A helical minibinder against a Bradyrhizobium PilZ domain

The surface that the binder covered on this PilZ domain-containing protein, from an unclassified Bradyrhizobium, was formed mainly by loops and a short helical turn. It presented two phenylalanines among acidic side chains, arginines and exposed backbone. All structures and changes in binding described here came from computation, and none was checked by experiment.

Target sequence: MALLFGRKSRSVRRRVNQDAWMSLEGDFAARKCTVVDISENGAKLKIEDPQFIRPQFRLKFSRTDHGRRCKVAWRKGLLLGVEFL

Starting binder, 93 residues: GEKERKIVKELAALFKFLLENLVKGKGVSEKSFKNMLEQFKNDLEKLIERGRKDLAKELFERMKEARKKFPKISGSFKKILEEFLKELAKILQ

The binder's first two helices lay across this surface. Its Ile7, Leu11, Asp43, Lys46, Leu47 and Arg50 gathered around target Phe28, while its Phe17, Leu18, Asn21, Val28 and Met36 met target Phe52. Each variant was made from, and compared with, the best design so far, called the reference. All mutations were in the binder.

Leu14→Ile increased predicted affinity and became the reference. In the first helix, leucine had packed against target Arg54, and isoleucine kept that contact while also reaching target Leu24. Branching nearer the backbone may have filled this space better, although contacts elsewhere shifted too.

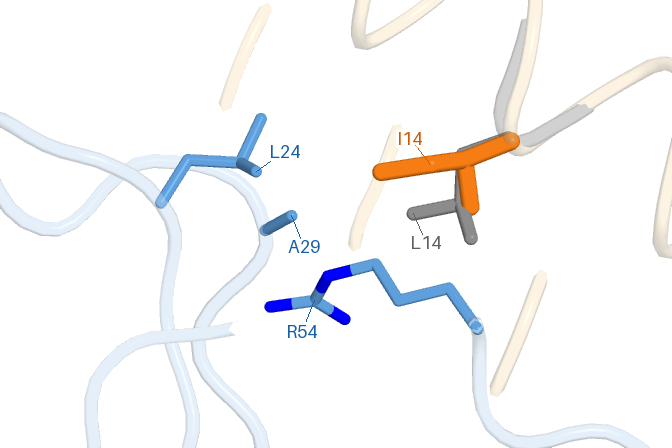
Leu14→Ile near target Leu24, Ala29 and Arg54, with the old side chain gray, the new one orange and target residues blue. Here and below, any dashes link polar atoms that lie close in one sampled model; only those that persist from model to model count as bonds in the text.

Asn21→Phe/Leu22→Tyr/Gln39→Tyr/Lys46→Ile was predicted to destabilize the complex greatly. Asn21 had rested on target Phe52, which Leu22 only grazed. In the second helix, Gln39 had hydrogen-bonded to the backbone of target Ala30, and Lys46 had formed a salt bridge and a backbone hydrogen bond with target Asp27. Added bulk or lost polar groups could have been responsible, but no reliable binding arrangement emerged to distinguish them.

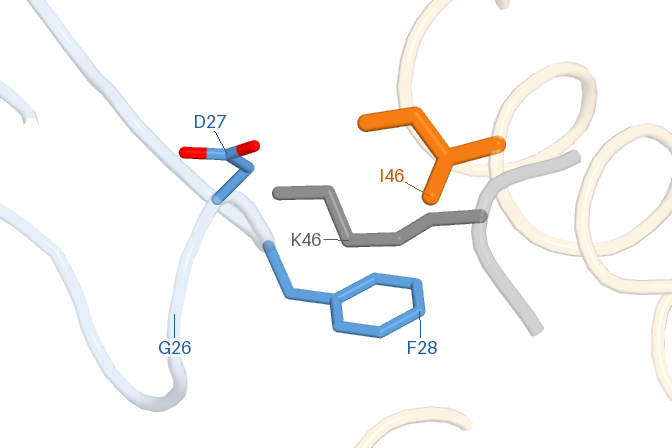
Lys46→Ile beside target Gly26, Asp27 and Phe28.

With Ile7→Gln/Leu22→Arg, predicted affinity fell sharply. Ile7 had lain against target Phe28, and Leu22 at the fringe of target Phe52. The variant could not be placed with confidence. A polar amide may have been a poor partner for the aromatic ring, but the arginine could also have contributed.

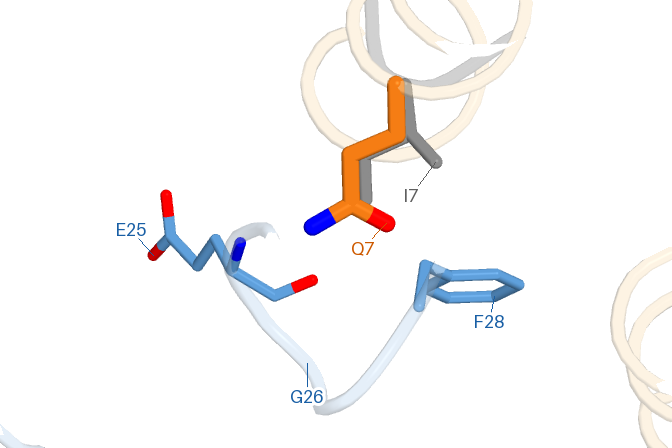
Ile7→Gln near target Glu25, Gly26 and Phe28, with the variant laid onto the earlier design's pose.

Lys3→Val/Phe17→Leu was predicted to stabilize the complex and was carried forward. Lys3 had made no lasting contact, and valine only brushed target Glu25. Phe17 had touched target Phe52, Ile53 and Arg54, whereas leucine kept only Phe52. Binder Glu10 meanwhile gained a salt bridge to target Arg54. The smaller residue at position 17 may have allowed this pairing, though neither mutation was tested alone.

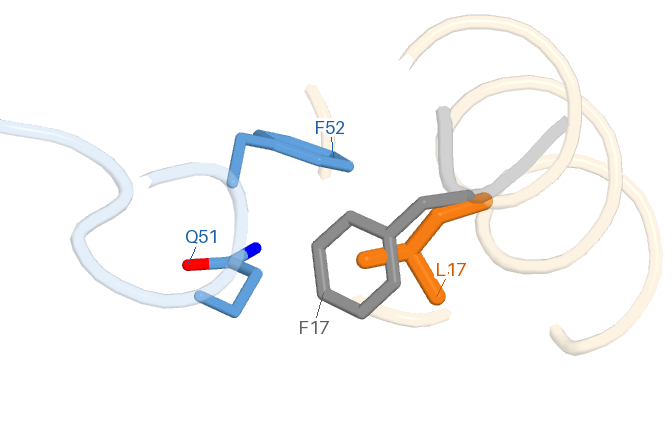
Phe17→Leu beside target Gln51 and Phe52, with the old binder laid onto the new pose.

A large decrease in predicted affinity followed Asn21→Lys/Val28→Leu/Met36→Phe/Arg50→Phe. The first three positions had all bordered target Phe52, while Arg50 had lain on target Phe28 and hydrogen-bonded to the backbone of target Gly26. Enlarging several neighbors of one ring may have crowded it, but the model offered no dependable complex in which to check.

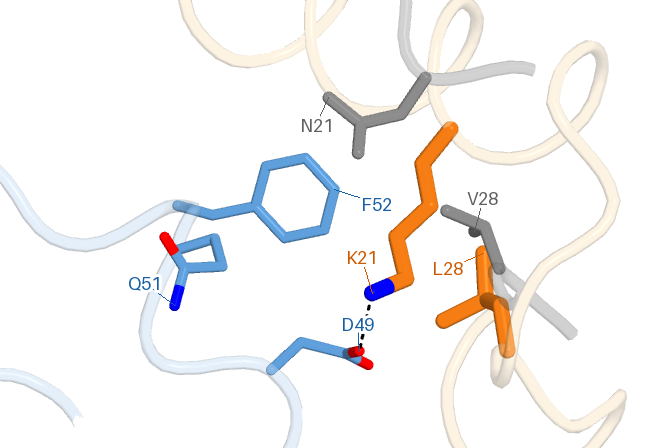
Asn21→Lys and Val28→Leu near target Asp49, Gln51 and Phe52.

Val28→Ala/Ser32→Glu was predicted to be strongly destabilizing. In the loop between the helices, alanine no longer reached target Phe52 as valine had. Ser32 had hydrogen-bonded to target Asp49, and glutamate instead brought a negative charge close to both that residue and target Glu48. Lost packing and charge repulsion were both plausible causes.

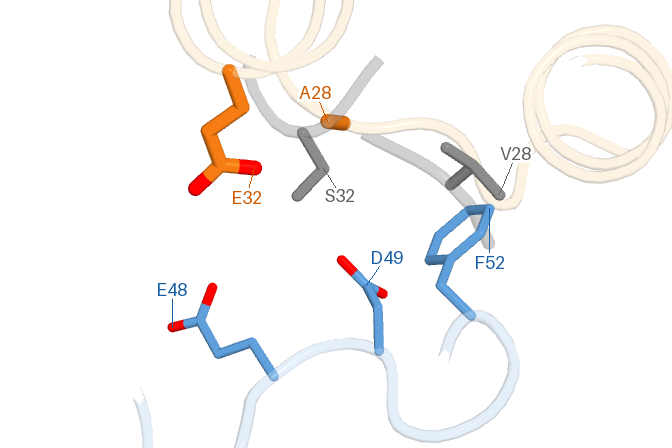
Ser32→Glu and Val28→Ala near target Glu48, Asp49 and Phe52.

Glu4→Leu/Glu10→Asp/Gln39→Met/Pro71→Gly raised predicted affinity and supplied the next reference. Leu4 packed on target Phe28, where glutamate had made no stable contact. Asp10 preserved the contact with target Leu24 and the salt bridge to target Arg54, and now packed against that arginine as well. Met39 gave up the hydrogen bond to the target's Ala30 backbone but lay along target Ala29 and Arg31. Position 71 remained off the interface. Broader nonpolar packing offered a likely explanation, although the credit could not be divided.

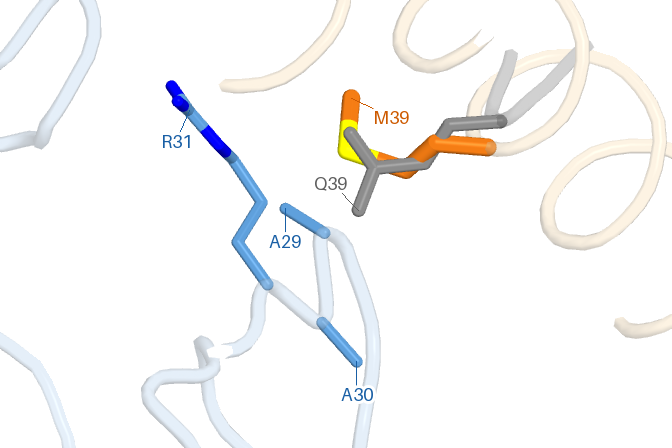
Gln39→Met beside target Ala29, Ala30 and Arg31.

Lys64→Met left predicted affinity essentially unchanged and was not retained. Neither side chain engaged the target from this position in the third helix.

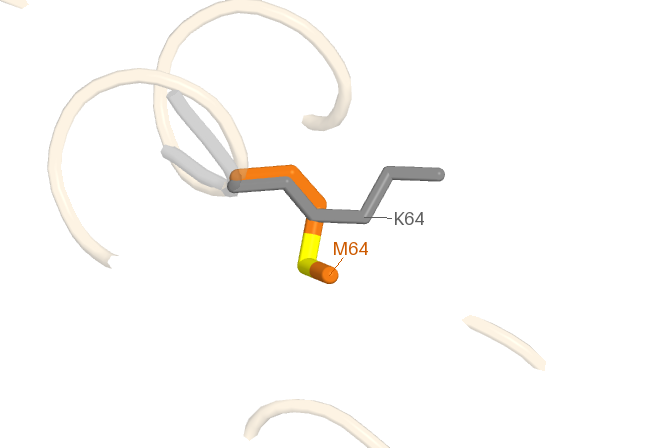
Lys64→Met, with no target residue close enough to be drawn.

Ile7→Val/Asn21→Leu also made little difference to predicted affinity, so the reference stood. Valine kept isoleucine's contacts with target Glu25 and Phe28 and added Leu24, while leucine took over from asparagine against target Phe52. Small gains elsewhere came with losses at binder Val28 and Met39. The amide at position 21 therefore appeared dispensable.

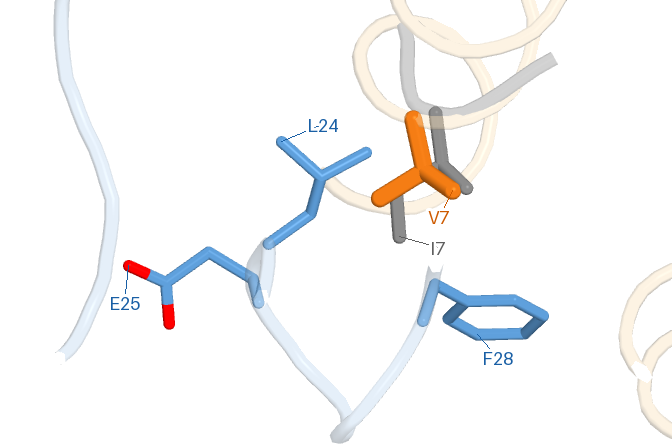
Ile7→Val near target Leu24, Glu25 and Phe28.

For Ile7→Leu/Ile14→Met/Asp43→Asn/Arg50→Phe, predicted affinity dropped steeply. Positions 7, 43 and 50 had all touched target Phe28, and Ile14 had met target Arg54. Asp43 and Arg50 had also hydrogen-bonded to the target backbone at Ala29 and Gly26, respectively. No trustworthy arrangement was found. Arg50→Phe had now appeared in two heavily penalized variants, but always with other mutations.

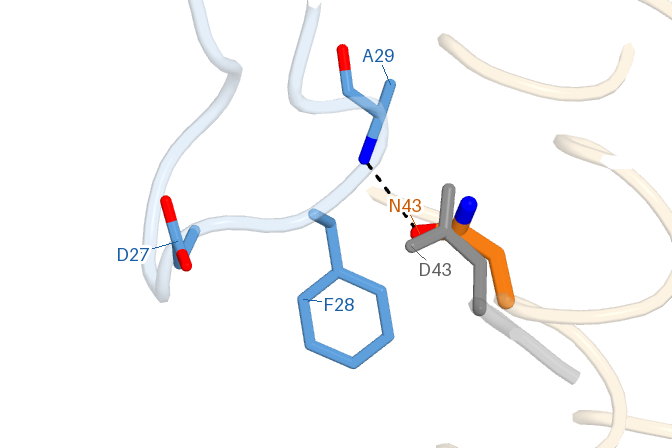
Asp43→Asn beside target Asp27, Phe28 and Ala29.

Ile7→Val alone was predicted to be about neutral and was set aside. Valine still packed on target Glu25 and Phe28, suggesting that a slightly smaller branched side chain sufficed. A few new contacts elsewhere brought no evident benefit.

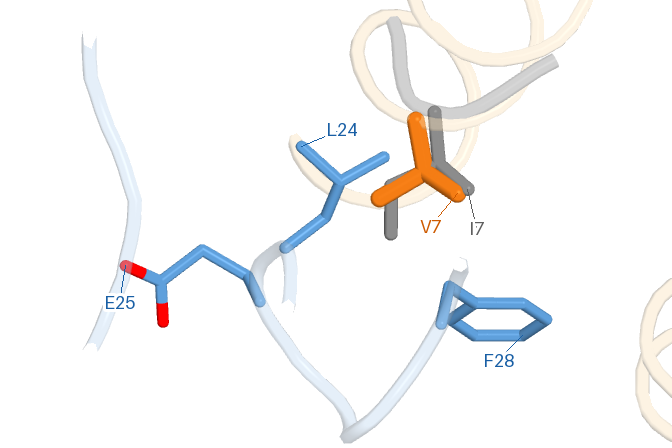
Ile7→Val on its own, near target Leu24, Glu25 and Phe28.

Lys46→Tyr was predicted to destabilize the complex severely. Lysine had laid its aliphatic chain on target Phe28 while pairing with the side chain and backbone of target Asp27, and the tyrosine variant had no credible bound position. A rigid, uncharged ring probably could not replace that slender, flexible side chain. This single mutation suggested that Lys46→Ile might also have contributed to the earlier loss.

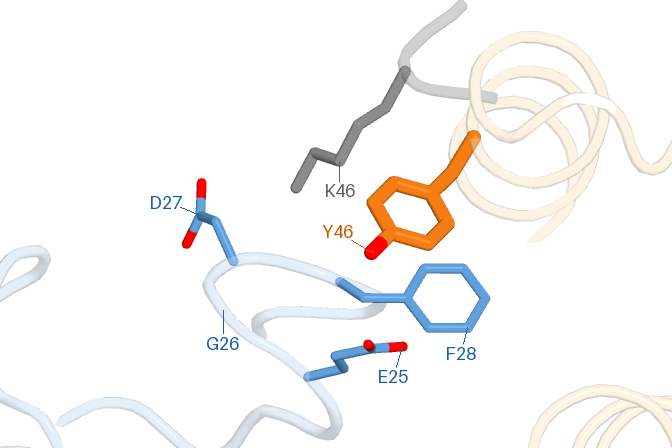
Lys46→Tyr beside target Glu25, Gly26, Asp27 and Phe28.

Glu2→Asn/Ile48→Val had no appreciable effect on predicted affinity and was not kept. Neither position, one near the amino terminus and one in the second helix, held a contact with the target before or after.

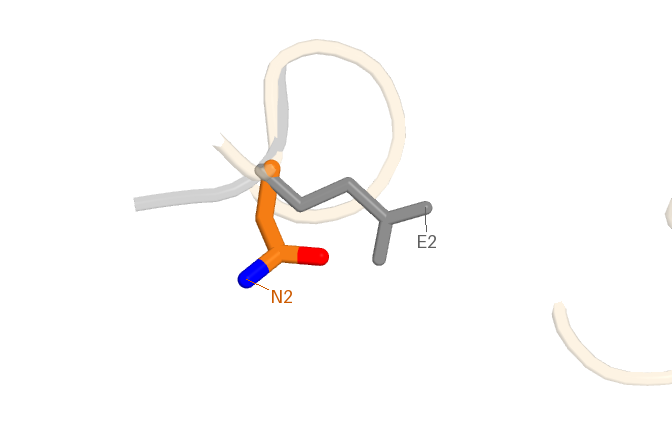
Glu2→Asn, with no target residue near enough to be shown.

Leu17→Pro/Met36→Ala decreased predicted affinity greatly. Both original side chains had packed on target Phe52, and neither replacement did. Proline, which lacks a backbone amide hydrogen, may also have distorted the first helix. The loss of binder Asp10's salt bridge and binder Arg50's hydrogen bond suggested a disturbance across the interface.

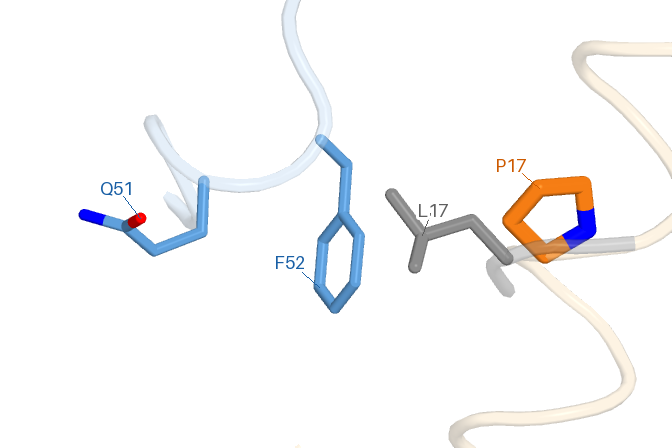
Leu17→Pro near target Gln51 and Phe52.

After Leu18→Ile, predicted affinity stayed about level, and leucine was retained. Either isomer packed on target Phe52, so the site seemed indifferent to the position of the branch.

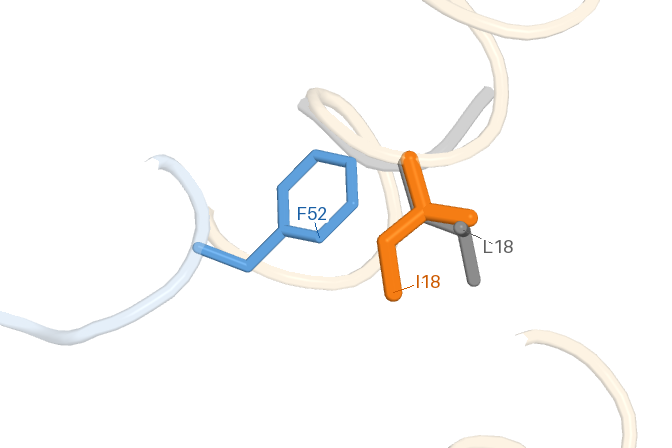
Leu18→Ile beside target Phe52.

Leu18→Ile/Leu47→Trp, by comparison with the same reference, was predicted to destabilize the complex substantially. Because Leu18→Ile alone had been neutral, the tryptophan was implicated. It still touched target Phe28, as leucine had, but binder Arg50 lost its contacts with that ring and with target Gly26. The bulky indole probably disturbed the fit around Phe28.

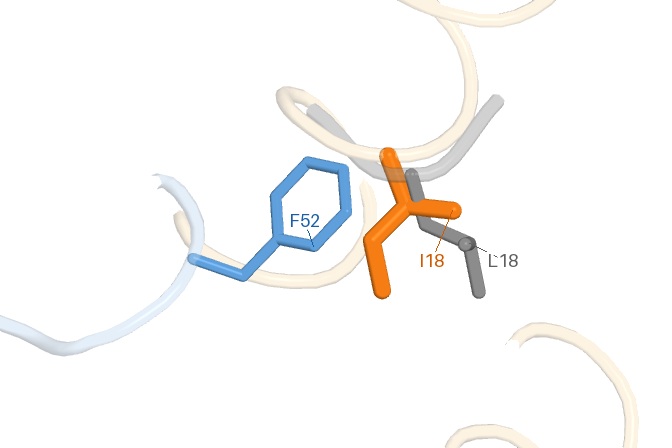
Leu18→Ile beside target Phe52, in the variant that also carried Leu47→Trp.

Val3→Glu/Arg50→Glu left predicted affinity much as it was and was not adopted. Glu3 placed a like charge near target Glu25, which valine had grazed. Glu50 lost arginine's hydrogen bond to target Gly26 and scarcely reached Phe28. Binder Lys46 gave up its bonds to target Asp27 and hydrogen-bonded to the Gly26 backbone instead. The contacts did not readily explain this tolerance, but it argued that neither Arg50 nor the Asp27 salt bridge was essential, and that the penalties for Tyr46 and Trp47 involved more than losing those interactions.

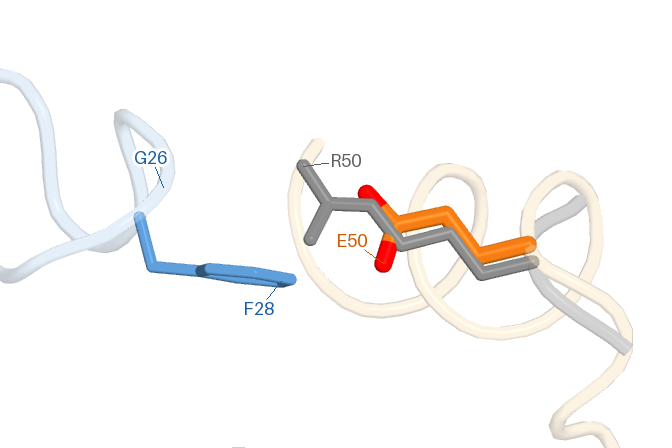
Arg50→Glu near target Gly26 and Phe28.

The best design overall carried Lys3→Val/Glu4→Leu/Glu10→Asp/Leu14→Ile/Phe17→Leu/Gln39→Met/Pro71→Gly. Its predicted affinity was far greater than that of the starting binder, and its interface was modelled with confidence.

Final binder: GEVLRKIVKDLAAIFKLLLENLVKGKGVSEKSFKNMLEMFKNDLEKLIERGRKDLAKELFERMKEARKKFGKISGSFKKILEEFLKELAKILQ

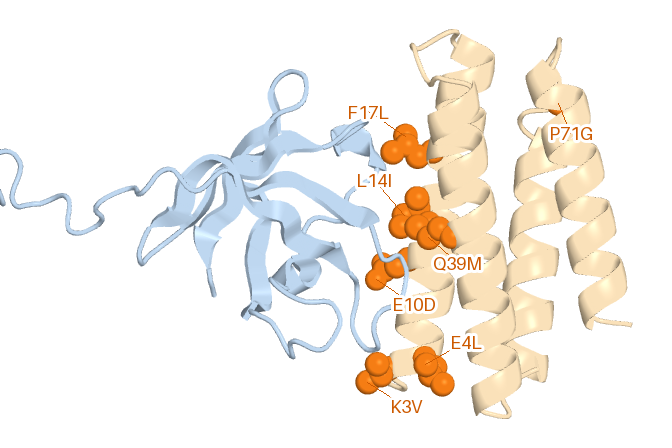
The whole final complex, with the target pale blue, the binder pale orange and side chains that differ from the start as orange spheres.

The predictions favored a binder that enclosed both target phenylalanines with mostly aliphatic side chains of moderate size. Target Phe28 was served by binder Leu4, isoleucine or valine at position 7, Leu47 and the flexible Lys46, with Asp43 bonding to the adjacent backbone. Target Phe52 was served by binder Leu17, leucine or isoleucine at 18, asparagine or leucine at 21, Val28 and Met36. Around these centers, the preferred design placed Ile14 and the acidic Asp10 against target Arg54, Met39 along target Ala29 and Arg31, and the small, neutral Ser32 beside target Asp49.

The clearest features for the predictions to disfavor were tyrosine at binder position 46 and tryptophan at 47. Evidence from combined mutations also weighed against glutamine at 7, proline at 17, glutamate at 32, and either trimming the side chains around target Phe52 to alanine or enlarging several at once. Changes confined to positions away from the interface offered no predicted gain.